The target is a bacterial calcineurin-like phosphoesterase domain-containing protein.

Target sequence: MTTLAVIGDIHAQYHRLNSVLHRIDKEDVDGVLLVGDLGSADLSFSSLRTPERDARYLDSIERVLQMVRSLGVPLLWVPGNHDLSDLEGEGNIDFGTAKIEELVVAGIGGAGPNRFGFCYEWGEDDIRARPEPQADVLLCHCPPANTALDLAMGTHHAGSEAIMERARRHRGFLVCGHIHEAAGAVIIGDCLALNAGALGHPFGRNQVGFICRKDGIDIAIHEDLEANTTSRWERRHA

Starting nanobody, numbered sequentially along the chain: QVQLVETGGGLVQPGGSLRLSCTASGFIFSDYTMTWYRQAPGKQRELVAVIRRIGGPTNYTDSVRGRFTISRDNTKNMVYLQMNSLKPEDTAVYYCNVVGLESWGQGTQVTVSS

All structures here are modelled, and every effect on binding is a prediction drawn from them rather than a measurement.

As a result of R53E, much of the predicted affinity for the target is lost. In the starting nanobody, R53 of CDR2 hydrogen-bonds to the backbone of target D25, whereas the mutant has no reliable docked position. Glutamate cannot donate that bond, and its negative charge is probably unwelcome near the target's acidic D25, E27 and D28. The starting design remains the parent.

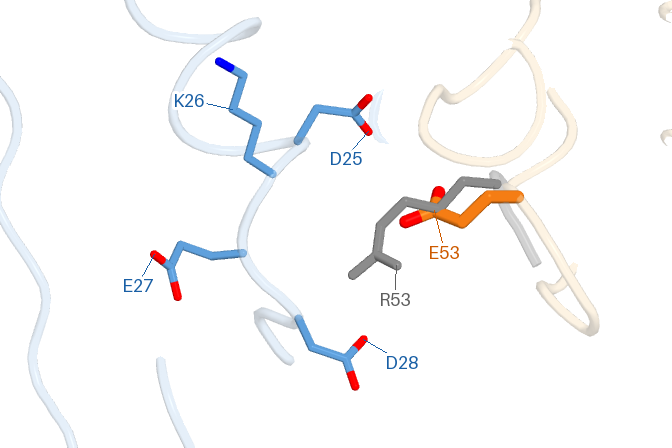
R53E laid onto the parent's pose beside target D25, K26, E27 and D28, with the old side chain gray, the new one orange and the target's residues blue. Only one of the repeated predictions is pictured each time, with dashes for its possible hydrogen bonds; some don't hold up in repeat predictions, and the text doesn't count them.

Adding R53H to the binder should make binding tighter. Histidine preserves the hydrogen bond to the backbone of target D25 and also rests against that residue. Nearby, binder I54 comes to lie against target D28, while binder R52 gives up a hydrogen bond to the backbone of target L71. A compact ring that can still donate a hydrogen bond may fit this site more closely than a long arginine. This mutant becomes the parent.

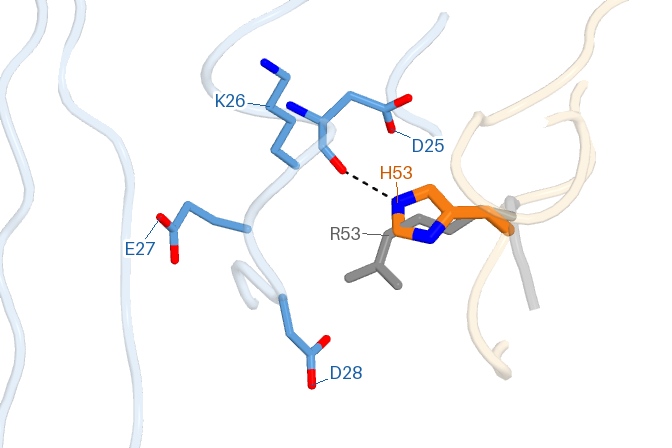
R53H with target D25, K26, E27 and D28.

The binder with E102N roughly matches the parent in predicted affinity. In CDR3, E102 hydrogen-bonds to target H15 and N18, while the shorter asparagine only grazes N18. Since those bonds disappear at no evident cost, they seem to contribute little, as is common for polar contacts that compete with water. The mutation is not kept.

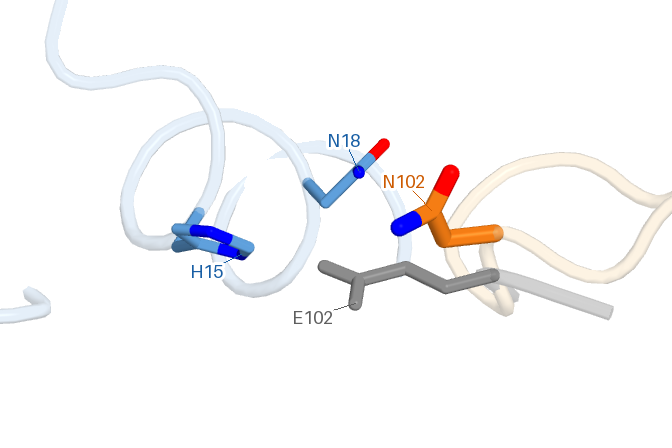
E102N with target H15 and N18.

Should the binder carry I54A+G100N, its affinity for the target is expected to fall sharply. In the parent, I54 of CDR2 leans on target D28 and G100 of CDR3 brushes target N18 and H22, but the mutant cannot be placed with confidence. Alanine removes most of a contacting side chain, and asparagine adds bulk close to a target helix. Either could be responsible, and both are discarded.

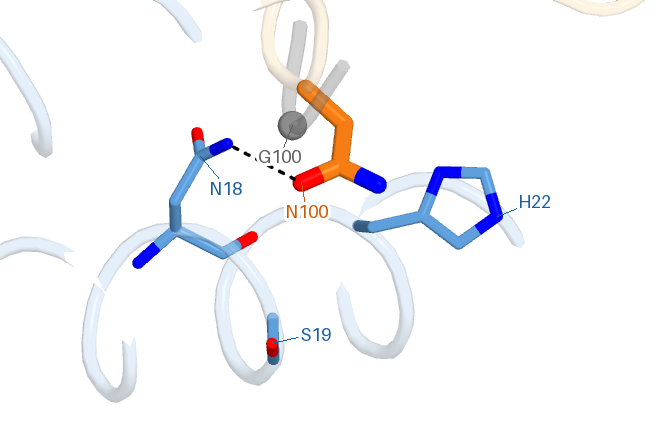
G100N with target N18, S19 and H22.

G100S+E102S: a much worse binder by prediction. No dependable complex emerges to compare with the parent, in which G100 lies close to target N18 and H22 and E102 bonds to target H15 and N18. Because E102N shed those hydrogen bonds harmlessly, suspicion falls more on the loss of glycine, although this pair cannot separate the two. The parent is unchanged.

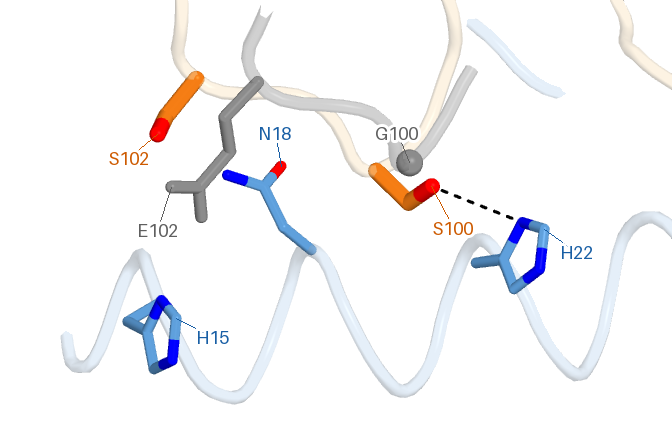
G100S+E102S with target H15, N18 and H22.

Consider E102L, which is predicted to worsen binding greatly. Leucine cannot reproduce the hydrogen bonds to target H15 and N18, and the mutant finds no convincing binding mode. Asparagine also lacked those bonds and was tolerated, so the likelier problem is a hydrophobic side chain in polar surroundings. E102 stays in the parent.

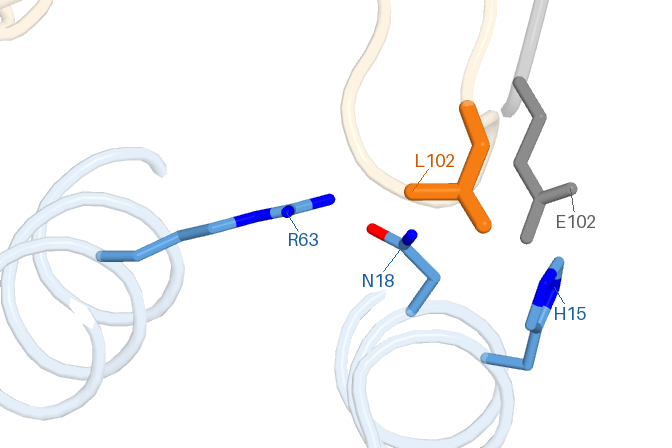
E102L with target H15, N18 and R63.

As a result of I54Y, predicted affinity is lost. The parent's isoleucine sits against target D28, and with tyrosine the placement of the binder becomes uncertain. The large aromatic ring may be hard to accommodate beside this target loop, though no reliable structure confirms it. Isoleucine is retained.

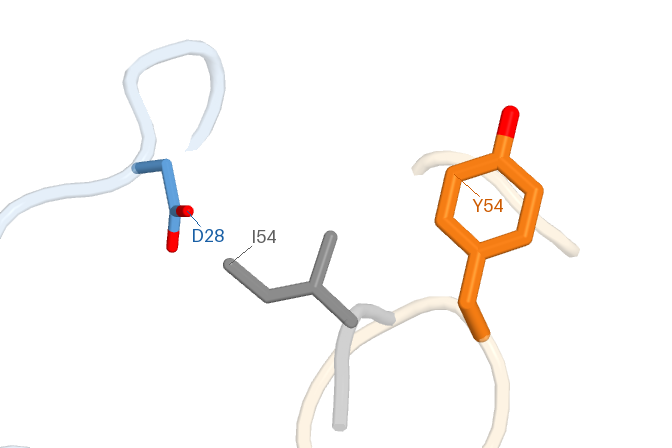
I54Y with target D28.

Adding P57A to the binder should tighten binding. Neither proline nor alanine at this CDR2 position makes lasting contact with the target, and the mutant even loses a hydrogen bond from binder N59 to the backbone of target G72. The contacts therefore do not explain the gain. Removing proline's backbone constraint might let the loop settle more favorably. The mutation is carried into the new parent.

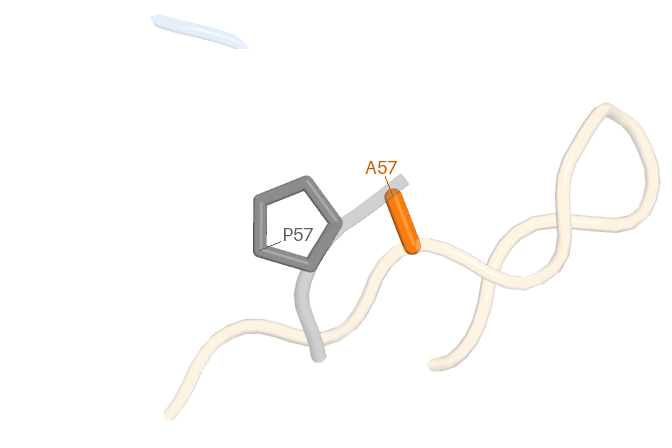
P57A, with no target residue near enough to be drawn.

The binder with D31E+E102D is predicted to outbind the parent. In CDR1, D31 has no persistent partner, while the longer E31 just reaches target D25. In CDR3, E102 both hydrogen-bonds to and lies against target H15 and N18, whereas D102 only skims N18. Binder H53 also loses a hydrogen bond to target D25. These thinner contacts do not account for the improvement, and neither mutation can be credited alone, although the result again suggests that position 102 can be short and polar. Both pass into the parent.

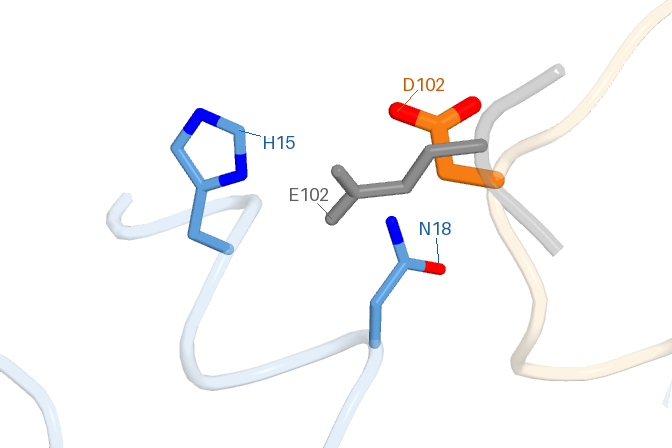
E102D with target H15 and N18.

Should the binder carry Y32R+G56N, its modelled affinity for the target will rise. Y32 in CDR1 lies against target H22 and hydrogen-bonds to it. Arginine keeps both interactions and adds a salt bridge with target D25, its long chain and charged tip suiting a histidine and an aspartate one helical turn apart. Position 56 in CDR2 stays clear of the target as either glycine or asparagine. The salt bridge is a plausible source of the gain, but an indirect effect of N56 cannot be excluded. The double mutant becomes the parent.

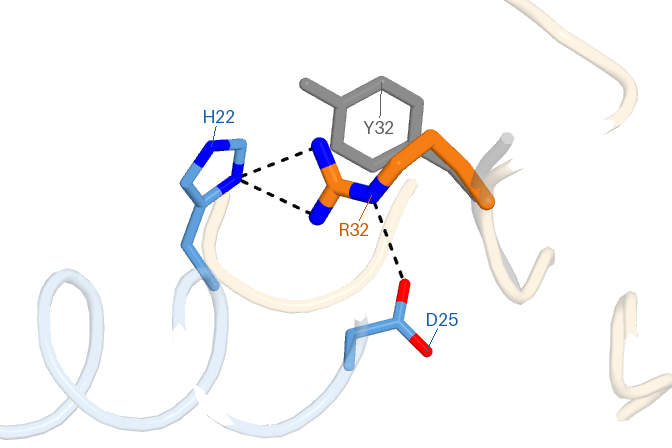
Y32R with target H22 and D25.

R52Y+G100S: a far poorer binder in the prediction. The parent's R52, in CDR2, forms a salt bridge with target D28, hydrogen-bonds to the backbone of target V29 and lies across target G72 and V73. Binder G100 lightly touches target L21, N18 and H22. The mutant has no trustworthy pose. Tyrosine cannot supply the positive charge, but serine at 100 has already appeared in an unfavorable pair, so the cause is ambiguous. Neither mutation is adopted.

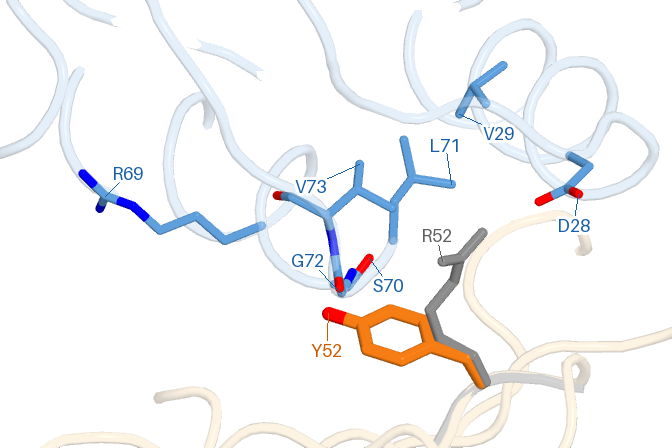
R52Y laid onto the parent's pose, with target D28, V29 and R69 through V73.

Consider G100S alone, which is expected to weaken binding severely. Where glycine only brushes target N18, L21 and H22, serine presses against N18 and H22. Elsewhere, binder D62 ends up near target E90, bringing two negative charges together. Even a small side chain may shift the binder on the helix, or CDR3 may need a backbone shape that favors glycine. This mutation could by itself account for the losses in both earlier pairs containing it, so those say little about E102S or R52Y. Glycine stays.

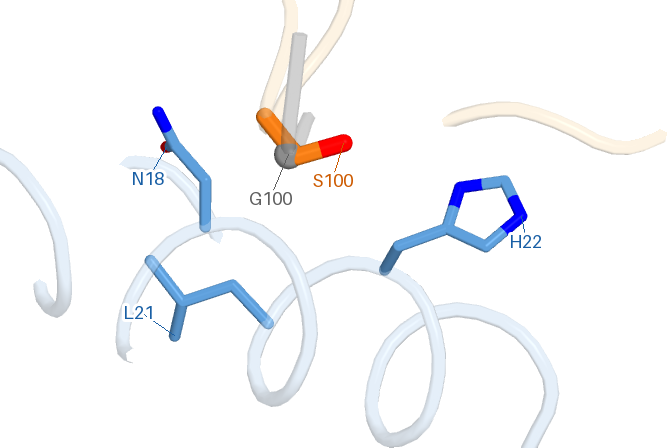
G100S with target N18, L21 and H22.

As a result of R52Y+D102G, computed affinity drops steeply. Binder G100 is intact this time, yet the complex still cannot be modelled reliably. R52 engages target D28, V29, G72 and V73, while D102 hardly reaches target N18, making the loss of arginine the more probable cause. Glycine at 102 could nevertheless loosen CDR3. The parent stands.

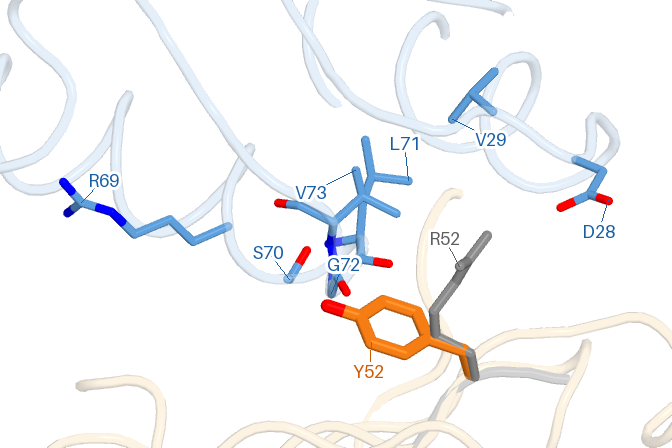
R52Y laid onto the parent's pose, near target D28, V29 and R69 through V73.

Adding R52P to the binder should make binding much weaker. Proline can neither pair with target D28 nor donate a hydrogen bond to the backbone of target V29, and no well-defined pose remains. This single mutation shows that the prediction is sensitive to position 52, although proline may distort CDR2 as well as remove its contacts. It is not carried forward.

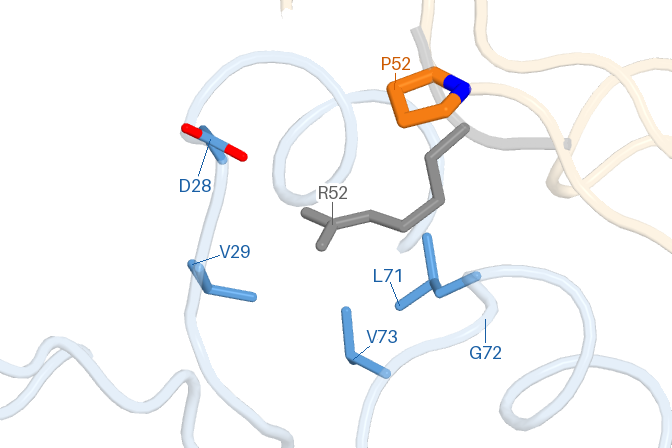
R52P with target D28, V29, L71, G72 and V73.

The binder with R52L+D102S is predicted to underperform the parent by a wide margin. Leucine could in principle cover target G72 and V73 as arginine does, but it offers nothing to D28 or the V29 backbone. Serine replaces an aspartate that scarcely meets target N18. The mutant's docking is again uncertain, and while D102S may contribute, the result fits the other replacements of R52 in suggesting a need for its charged tip. Both mutations are dropped.

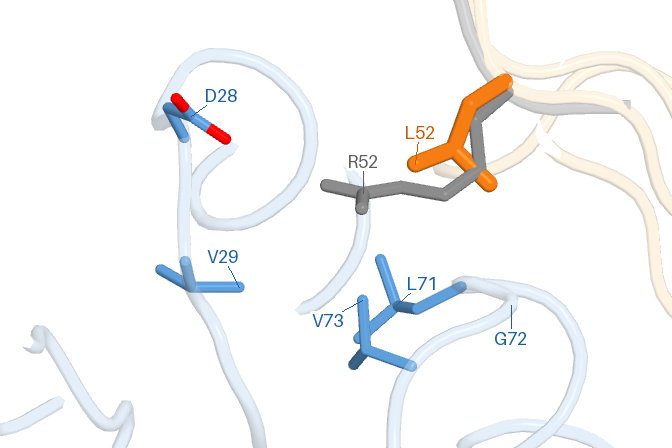
R52L laid onto the parent's pose, with target D28, V29, L71, G72 and V73.

The best design overall carries D31E+Y32R+R53H+G56N+P57A+E102D. It is predicted to bind far better than the starting nanobody, and its interface is modelled with confidence.

Final sequence: QVQLVETGGGLVQPGGSLRLSCTASGFIFSERTMTWYRQAPGKQRELVAVIRHIGNATNYTDSVRGRFTISRDNTKNMVYLQMNSLKPEDTAVYYCNVVGLDSWGQGTQVTVSS

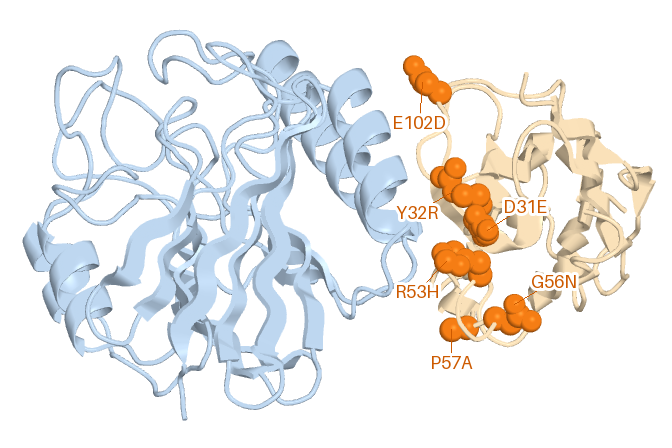
The whole final complex, with the target pale blue, the binder pale orange and the side chains that differ from the start as orange spheres.

The predictions favor a binder that meets the target's acidic D25 and D28 with positive charge and hydrogen-bond donors. Arginine at binder position 52 pairs with target D28 and reaches the V29 backbone, and arginine at 32 spans target H22 and D25. Histidine is preferred at binder 53, where it bonds to the target D25 backbone, and isoleucine at 54 rests on target D28. Binder T33, never varied, also hydrogen-bonds to target D25.

The rest of the modelled interface, likewise unvaried, relies on modest, largely nonpolar side chains and on backbone bonds. Binder T35, L47, V50 and V99 gather around target S70, with V99 also reaching target L21, D25 and L71, while the backbones of framework residues R45 and L47 bond to target Q66. In CDR3, the predictions favor glycine at 100 and accept glutamate, asparagine or aspartate at 102. Away from the contact surface, they prefer alanine to proline at binder 57. They disfavor replacing R52, placing an acid at 53 or a bulky ring at 54, adding even a small side chain at 100, and putting a hydrophobic residue such as leucine at 102.